The target is the bacterial UPF0311 protein ABS87_12195.

Target sequence: MRELRWRPLMTFFLDITPPYNLGKTPTADRRIAALPGGYFEGERLRGTILPSGSDWQVVRSDGAWVIDVRTLLETDDGALIGMRYQGLRHGDPEVLAAIAGGAAVSPLAYYMRITTSFETASEKYGWLNRVIGVAHGHRLQNGAIYNVFEIA

Starting nanobody, numbered sequentially along the chain: QVQLQESGGGLVQAGGSLRLSCAASGQTSLILAMGWFRQAPGKEREFVALIYLAFNIKYYADSVQGRFTISRDNAETTVYLQMNSLKPEDTAVYYCAAEQVDEEDPLELDVYWGQGTQVTVSS

Modelled complex:
């Protein structure tokens, strides 16, 4: 029987600035946003997101937005955890344009999903080095919220 | 399953206030967010406000920002919508919604809806 096994990992909220528009570079139609902070909370970890990362977004030729984030988590007991996540946001062109323009949009109106990975030298949180997460995301006016599940 | 029961609707003059409440019952432990949508006659259901239970992050439609406030009772799975400075265009059936992780597929979200409560704002 084919079955995906999973369990909750954490919810995180990430502050995201309005992106700088680099335009159509030889690599991609590129946007870059700063990530000034945030929070994360789960059964096994909680803390704050440090202002150390960025979101290297692509607007694809089919209209989808590629999400590509690297940032830094600090647990409430002081451990540092690097987090990278990548994913897609897509939906009706008018919905995506409204989100890009900063309008409030129902989270039911579009698709937003990411995968996450982690690295840390912490002994206590070292199990994260062996975790791939998947998450639902909702774009808010000043950031995004994600509900992350680990693949077991 | 999750059941949602709204209350607090009614008739109010423009500029007035109403407070809606929504109580969740059943298997509420997997609820990620609760909130409100509304549907005016002849229109599609539209987003009004949402509160994420993690961090109590509140999110509002542009048309209600600054006039409506969502909140919840931390001891119970009940959310409230305080609606101030009401306008005739706020007239609609207001539906409570709960967003929950699907029990079989973590990449799917289930949305549960209440029966709705009528809000009528007279000019």
């Amino acid at each position: 029987m084919r079955e995906l096994r999973w369990r909750p990992l954490m919810t995180f909220f990430l502050d995201i600035t309005p992106p700088y528009n680099l335009g159509k570079t030889p690599t991609a139609d590129r946007r870059i946003a700063a990530l000034p902070g945030g929070y994360f909370e789960g059964e096994r970890l909680r803390g704050t997101i440090l202002p150390s990362g960025s979101d290297w977004q692509v607007v694809r030729s089919d209209g989808a937005w590629v999400i590509d984030v690297r940032t830094l988590l600090e647990t409430d007991d002081g451990a540092l955890i690097g987090m990278r996540y990548q994913g897609l946001r897509h939906g009706d062109p008018e919905v995506l344009a409204a989100i890009a323009g900063g309008a409030a949009v129902s989270p039911l109106a579009y698709y937003m999903r990411i995968t996450t990975s982690f690295e840390t030298a912490s002994e206590k949180y070292g199990w994260l080095n062996r975790v791939i997460g998947v998450a639902h995301g909702h774009r808010l006016q000043n950031g995004a919220i994600y509900n992350v599940f680990e693949i077991a | 399953q999750v059941q949602l029961q709204e209350s607090g609707g009614g008739l109010v003059q423009a500029g007035g206030s109403l407070r809606l409440s929504c109580a969740a019952s059943g298997q509420t432990s997997l609820i990620l967010a609760m909130g409100w949508f509304r549907q005016a006659p002849g229109k599609e259901r539209e987003f009004v406000a949402l509160i994420y239970l993690a961090f109590n992050i509140k999110y509002y439609a542009d048309s209600v920002q600054g006039r409506f406030t969502i909140s919840r009772d931390n001891a119970e799975t009940t959310v409230y919508l305080q609606m101030n400075s009401l306008k005739p265009e706020d007239t609609a059936v207001y539906y409570c919604a709960a967003e929950q992780v699907d029990e079989e597929d973590p990449l799917e979200l289930d949305v549960y809806w209440g029966q709705g409560t009528q809000v009528t704002v007279s000019s």

All structures and outcomes here are computed predictions, and none has been verified by measurement.

## Mutant 1: position 55

The edit modeled here is phenylalanine 55 to tyrosine, in the binder's CDR2, and it appears to impair binding severely. Phe55 lies against target Thr11, Phe12, Phe13, Tyr39, Phe40 and Glu41. Tyrosine hydrogen bonds to the backbone of Phe40 and Glu41 but leaves the Thr11 to Phe13 strand, suggesting that the new bonds do not repay the lost packing. The starting design remains the current lead.

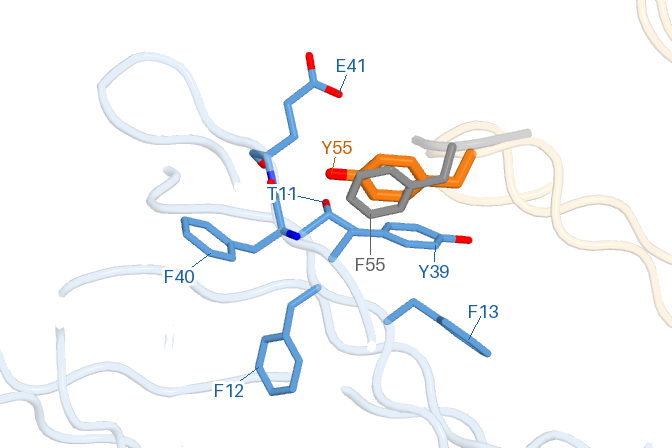
Phenylalanine 55 to tyrosine, with the old side chain gray, the new one orange, and target Thr11 to Phe13 and Tyr39 to Glu41 blue. In every panel, a dashed line is a polar contact in that particular model; the text goes by what most predictions agree on, which may be fewer bonds.

## Mutant 2: positions 50, 52, 57 and 109

Leucine 50 to alanine, tyrosine 52 to phenylalanine and isoleucine 57 to serine in CDR2, with leucine 109 to threonine in CDR3, seem highly unfavorable to predicted binding. The original residues touch target Pro107, His138, Phe13 and His136, respectively. The mutant cannot be placed reliably, so its contacts are unknown. Shrinking three hydrophobic side chains while removing a hydroxyl plausibly strips away too much support.

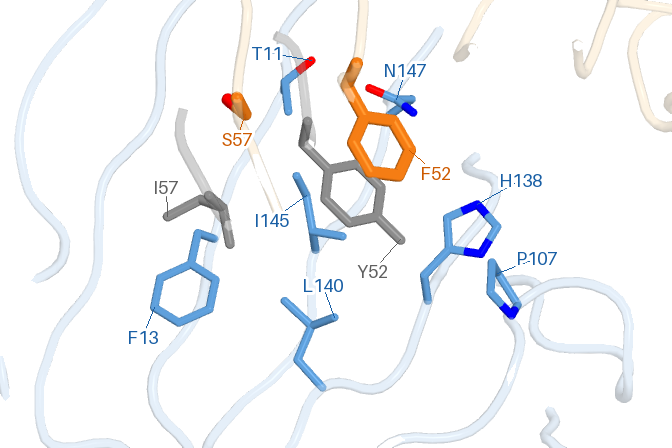
Tyrosine 52 to phenylalanine and isoleucine 57 to serine, with target residues including Phe13, His138 and Ile145.

## Mutant 3: position 52

Tyrosine 52 to leucine is worth a look, because it is predicted to impair binding. Tyr52 rests against target His138 and Ile145 and hydrogen bonds to the histidine. Leucine keeps only Ile145. Binder Glu99 gains contact with target Leu108, but this apparently cannot replace the hold on His138.

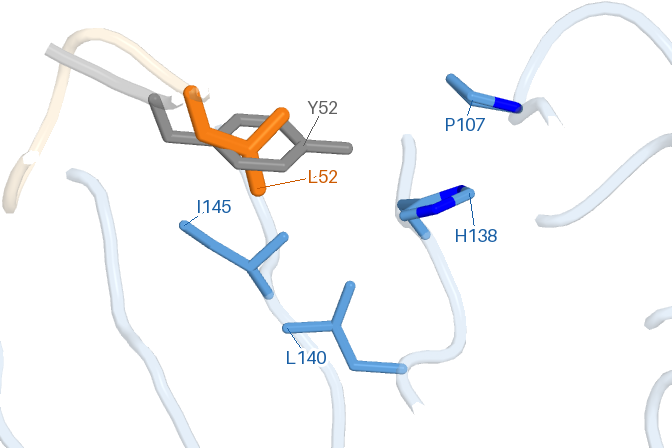
Tyrosine 52 to leucine, near target Pro107, His138, Leu140 and Ile145.

## Mutant 4: positions 50, 55, 59 and 108

When leucine 50 to isoleucine, phenylalanine 55 to isoleucine, tyrosine 59 to serine and glutamate 108 to tyrosine are applied to the binder, binding is expected to weaken greatly. Ile50 still meets target Pro107, and binder position 108 still only grazes target His136. Ile55 trades target Phe12, Phe40 and Glu41 for Ile145. Ser59 loses the hydrogen bond to the target's Val105 backbone and most contact with Ala104 and Leu140, while binder Trp113 leaves target Leu108. No single edit can be blamed.

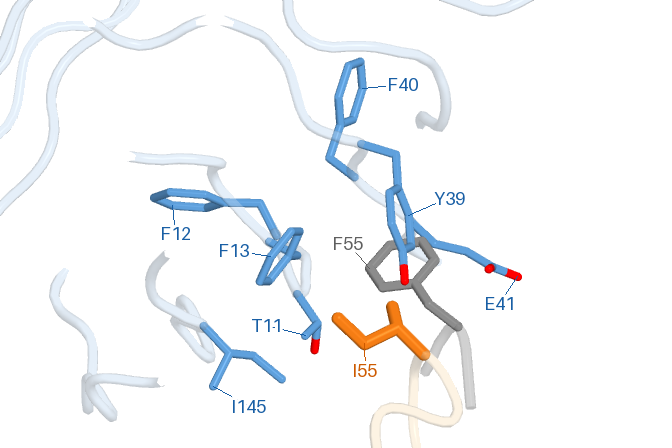
Phenylalanine 55 to isoleucine, with target Thr11 to Phe13, Tyr39 to Glu41, and Ile145.

## Mutant 5: position 52

Owing to the edit of tyrosine 52 to threonine, the modeled complex weakens sharply. Like leucine, threonine retains target Ile145 and loses His138. Binder Leu32, Ile57 and Glu99 pick up contacts, while Trp113 loses target Leu108. The shorter side chain probably fills even less of the space the ring occupied.

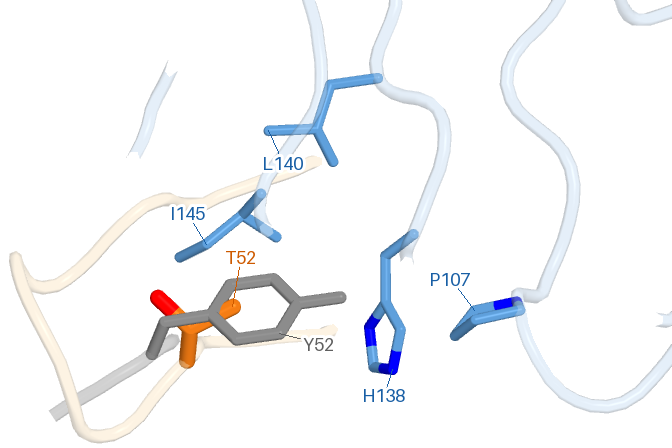
Tyrosine 52 to threonine, near target Pro107, His138, Leu140 and Ile145.

## Mutant 6: positions 50, 54, 59 and 109

With leucine 50 to valine, alanine 54 to isoleucine, tyrosine 59 to arginine and leucine 109 to isoleucine in place, predicted binding falls steeply. In the current lead, Leu50, Ala54 and Leu109 touch target Pro107, Thr11 and His136, respectively, and Tyr59 lies against target Ala104 and Leu140. No dependable arrangement emerges for the mutant. Crowding at 54 and a charge among nonpolar neighbors at 59 are possible causes.

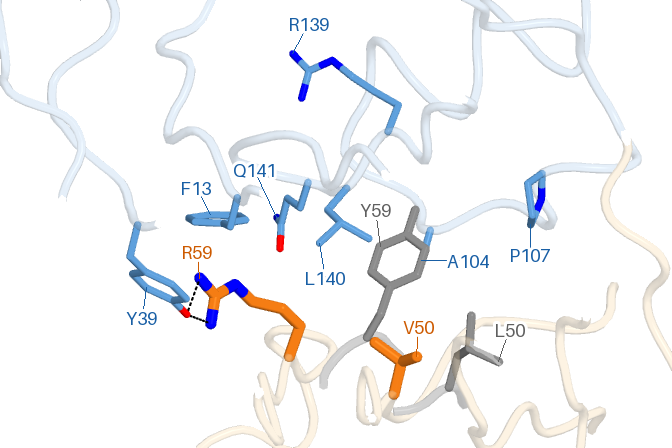
Tyrosine 59 to arginine and leucine 50 to valine, with target residues including Ala104, Pro107 and Leu140.

## Mutant 7: position 55

The model now carries phenylalanine 55 to leucine, which appears to enhance binding. Leucine gives up target Phe40 and Glu41 but keeps Tyr39 and the Thr11 to Phe13 strand that tyrosine left. Binder Ile57 also gains target Ile145, and binder Tyr59 gains target Gln141. A compact hydrophobic side chain may let CDR2 settle more comfortably. This mutant becomes the current lead.

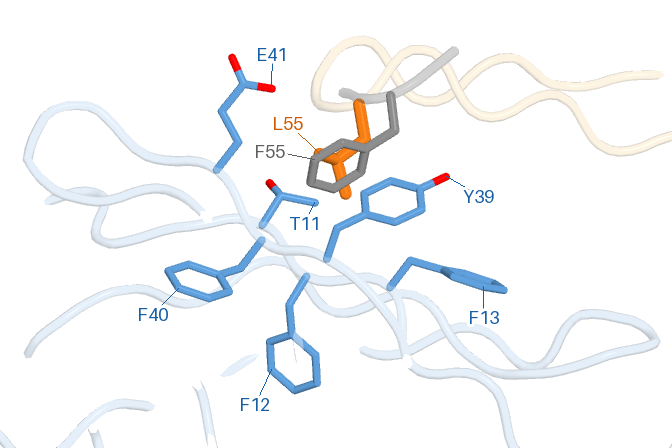
Phenylalanine 55 to leucine, with target Thr11 to Phe13 and Tyr39 to Glu41.

## Mutant 8: position 104

Glutamate 104 to leucine, placed in the current lead's CDR3, seems inconsequential for predicted binding. The glutamate only brushes target Leu4 and Trp6, and leucine only brushes Trp6. The position is probably too peripheral for a hydrophobic side chain to become buried, and the edit is not kept.

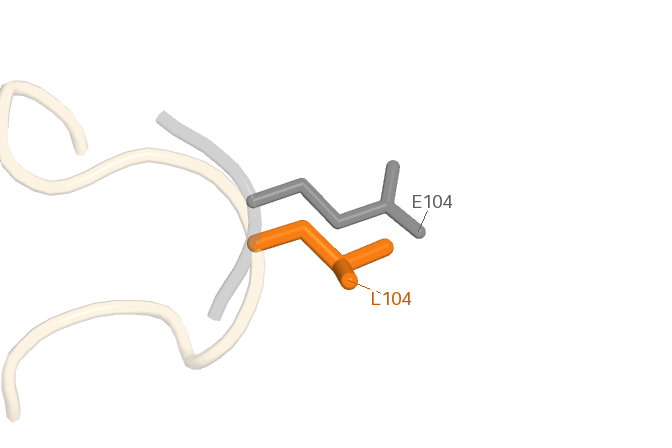
Glutamate 104 to leucine, with no target residue near enough to draw.

## Mutant 9: position 57

Isoleucine 57 to phenylalanine merits attention, because it greatly impairs computed binding. Isoleucine touches target Tyr39 and Ile145, whereas the ring meets Phe13, Leu140 and Ile145. Nearby, binder Tyr59 and Asp62 lose hydrogen bonds to the target backbone at Arg139 and Ala104, respectively, and Tyr59 loses target Gln141. The bulkier residue may make its contacts by displacing its neighbors.

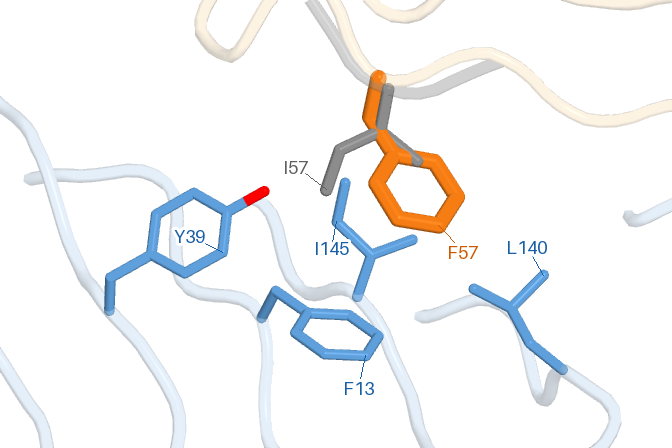
Isoleucine 57 to phenylalanine, among target Phe13, Tyr39, Leu140 and Ile145.

## Mutant 10: position 59

When tyrosine 59 to leucine is applied, the hold on the target is expected to weaken considerably. Tyr59 contacts target Ala104, Leu140 and Gln141 and hydrogen bonds to the backbone of Val105 and Arg139. Leucine keeps only Leu140, and binder Asp62 loses its bond to target Ala104. Bridging these two target segments seems to require the reach and polar tip of tyrosine.

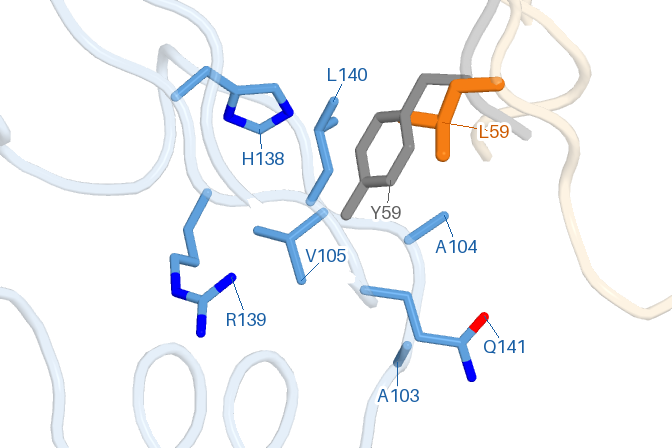
Tyrosine 59 to leucine, with target Ala103 to Val105 and His138 to Gln141.

## Mutant 11: position 54

Owing to the edit of alanine 54 to glycine, the predicted complex strengthens. Alanine sits against target Thr11, while glycine only skims Thr11 and Ile145. Binder Leu32 gains target Phe149, and Tyr59 loses its bond to target Arg139. These contacts do not readily explain the gain, though glycine may ease the CDR2 backbone. The current lead now carries Gly54 and Leu55.

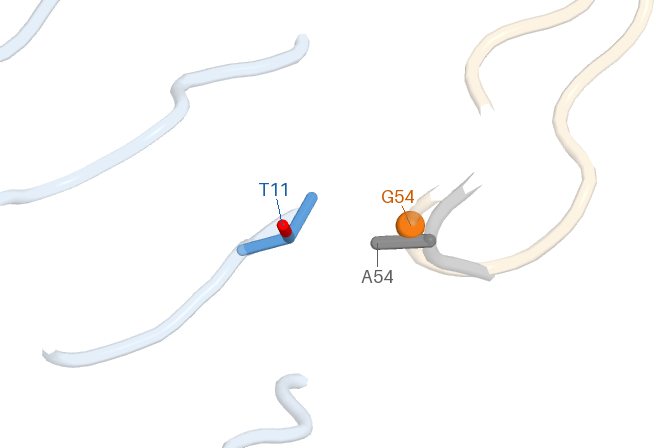
Alanine 54 to glycine, beside target Thr11.

## Mutant 12: positions 52, 101, 107 and 109

With the binder edits tyrosine 52 to methionine, valine 101 to isoleucine, leucine 107 to asparagine and leucine 109 to asparagine in place, computed binding drops sharply. The mutant has no trustworthy placement on the target. Methionine lacks the hydroxyl that Tyr52 offers target His138, and the asparagines replace leucines that cover target Val134 and His136. Val101 normally meets target Trp6 and Phe149. The individual costs cannot be separated.

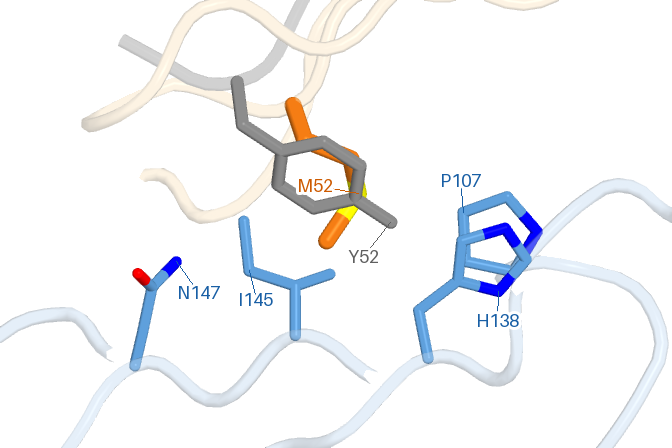
Tyrosine 52 to methionine, near target Pro107, His138, Ile145 and Asn147.

## Mutant 13: position 58

Modeled in this case is lysine 58 to threonine, which appears to leave binding essentially unaffected. Neither residue makes lasting contact with the target, so this CDR2 side chain probably points away, although both of its neighbors are engaged. The current lead keeps Lys58.

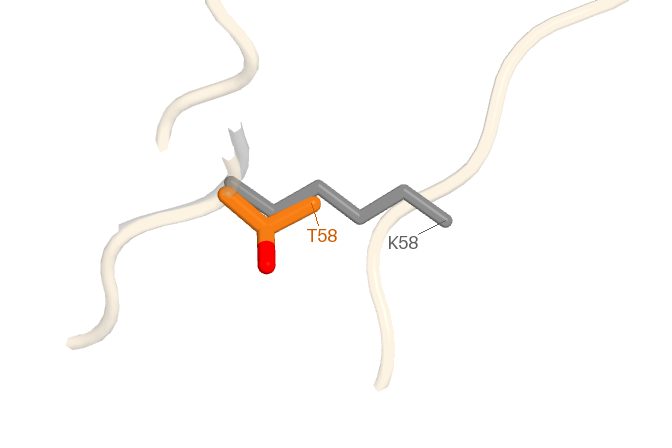
Lysine 58 to threonine, with no target residue close enough to show.

## Mutant 14: positions 30, 33, 102 and 104

Leucine 30 to phenylalanine and alanine 33 to phenylalanine in CDR1, with aspartate 102 to asparagine and glutamate 104 to aspartate in CDR3, seem favorable to predicted binding. Phe30 keeps target Trp6 and adds Pro8. Phe33 reaches the target helix at Pro107 and Leu108, where alanine made no stable contact. Position 102 still only grazes target Trp6, and Asp104 avoids the glutamate's close approach to the like charge of target Glu3.

Binder Phe47 and Ile57 also gain contacts, while Leu32 and Pro106 lose some. Added nonpolar burial and reduced repulsion may both help, but no edit is isolated. All four enter the current lead.

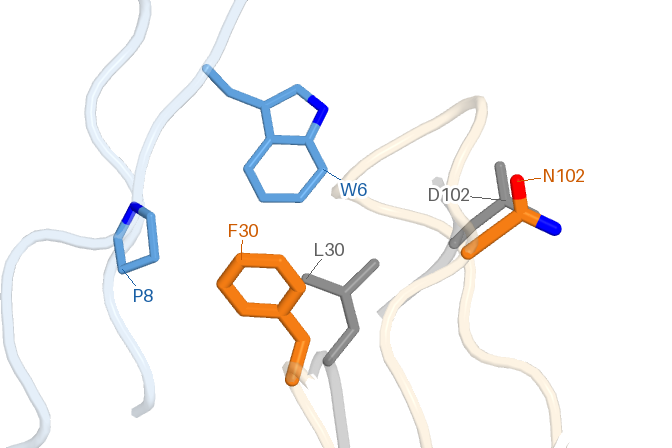
Leucine 30 to phenylalanine and aspartate 102 to asparagine, with target Trp6 and Pro8.

## Mutant 15: positions 32, 52, 99 and 103

The combination of leucine 32 to glutamine, tyrosine 52 to leucine, glutamate 99 to arginine and glutamate 103 to histidine deserves a look, because it badly impairs predicted binding. In the current lead, Leu32 lies against target His136 and Asn147, while the two CDR3 glutamates hardly reach the target. The mutant's position is too uncertain to assign contacts. Leu52 was unfavorable alone in the starting design and probably contributes here.

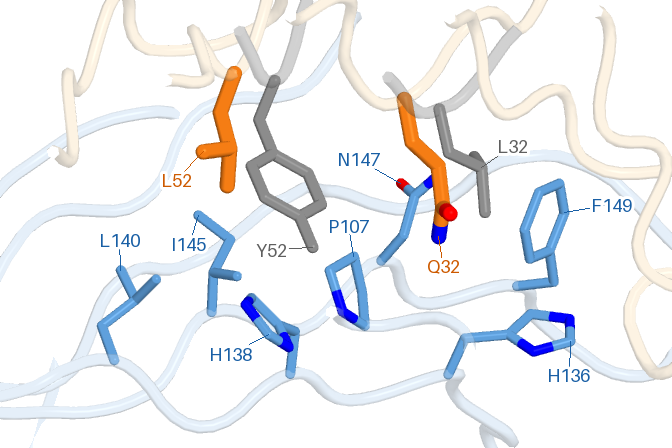
Tyrosine 52 to leucine and leucine 32 to glutamine, with target residues including His136, His138 and Asn147.

## Mutant 16: position 30

When phenylalanine 30 to isoleucine is applied, binding is expected to persist about unchanged. Isoleucine keeps target Pro8 and exchanges Trp6 for Phe149. Binder Pro106 also gains target Phe149, while binder Phe47 loses target Ala104 and Val105. These nonpolar exchanges appear to balance, and Phe30 stays.

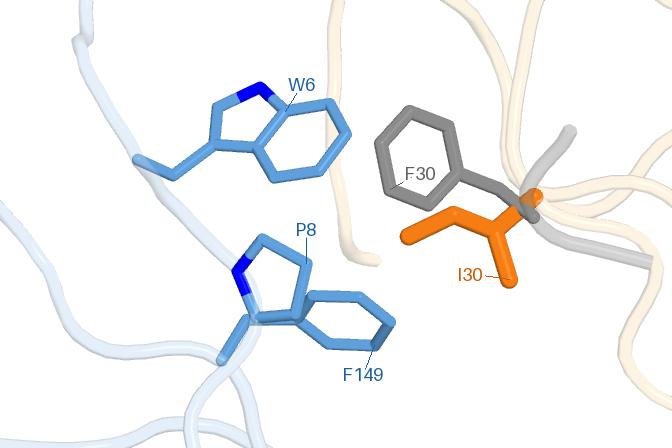
Phenylalanine 30 to isoleucine, near target Trp6, Pro8 and Phe149.

## Mutant 17: position 109

After the edit of leucine 109 to isoleucine, the modeled complex holds about as before. Both isomers rest against target His136, suggesting that this CDR3 contact is insensitive to where the side chain branches. Leu109 is retained.

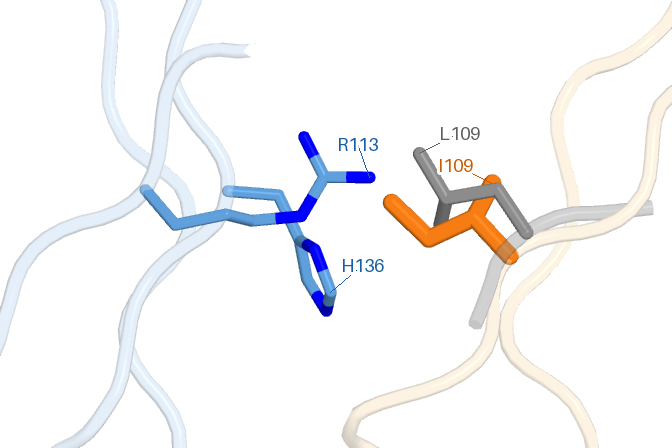
Leucine 109 to isoleucine, beside target Arg113 and His136.

## Mutant 18: position 30

With phenylalanine 30 to tyrosine in place, predicted binding stays roughly level. Both rings cover target Trp6 and Pro8, and the hydroxyl adds no evident interaction. The current lead is unchanged.

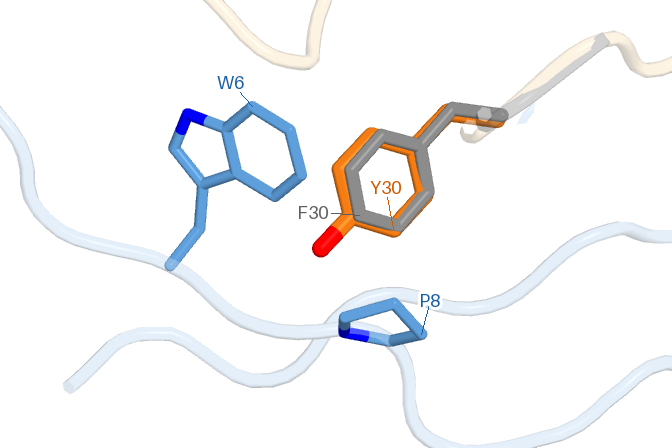
Phenylalanine 30 to tyrosine, beside target Trp6 and Pro8.

## The final design and what the target favors

The best design is mutant 14, which is predicted to bind far better than the start, with a confidently modeled interface. It carries leucine 30 to phenylalanine, alanine 33 to phenylalanine, alanine 54 to glycine, phenylalanine 55 to leucine, aspartate 102 to asparagine and glutamate 104 to aspartate.

Final sequence: QVQLQESGGGLVQAGGSLRLSCAASGQTSFILFMGWFRQAPGKEREFVALIYLGLNIKYYADSVQGRFTISRDNAETTVYLQMNSLKPEDTAVYYCAAEQVNEDDPLELDVYWGQGTQVTVSS

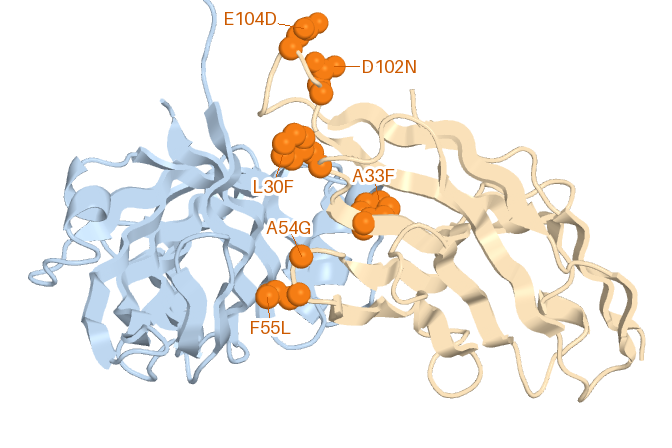
The final complex, with the target pale blue, the binder pale orange and the side chains that differ from the start as orange spheres.

The predictions favor a broad hydrophobic surface anchored by two CDR2 tyrosines that combine packing with hydrogen bonding. Binder Tyr52 engages target His138 and Ile145, while Tyr59 links the target's Ala104 and Val105 to Leu140. Between them, modest size is preferred: glycine at 54, leucine at 55 against target Thr11 to Phe13 and Tyr39, and isoleucine at 57 against target Phe13 and Ile145.

The favored design covers the target helix at Pro107 and Leu108 with binder Phe33, Phe37, Leu50, Val111 and Trp113, though none is tested alone. In CDR3, nonpolar Val101, Pro106, Leu107 and Leu109 together cover target Trp6, Val134, His136 and Phe149. Binder position 30 accepts phenylalanine, tyrosine or isoleucine, and 109 accepts leucine or isoleucine. The single edits at binder positions 58 and 104 make little predicted difference.

The predictions argue against replacing either anchoring tyrosine, and against tyrosine at 55 or phenylalanine at 57, where new contacts come at the expense of existing ones. Every combination that removes an anchoring tyrosine fares far worse in the model, so further edits look most promising where they add nonpolar contact and leave both undisturbed.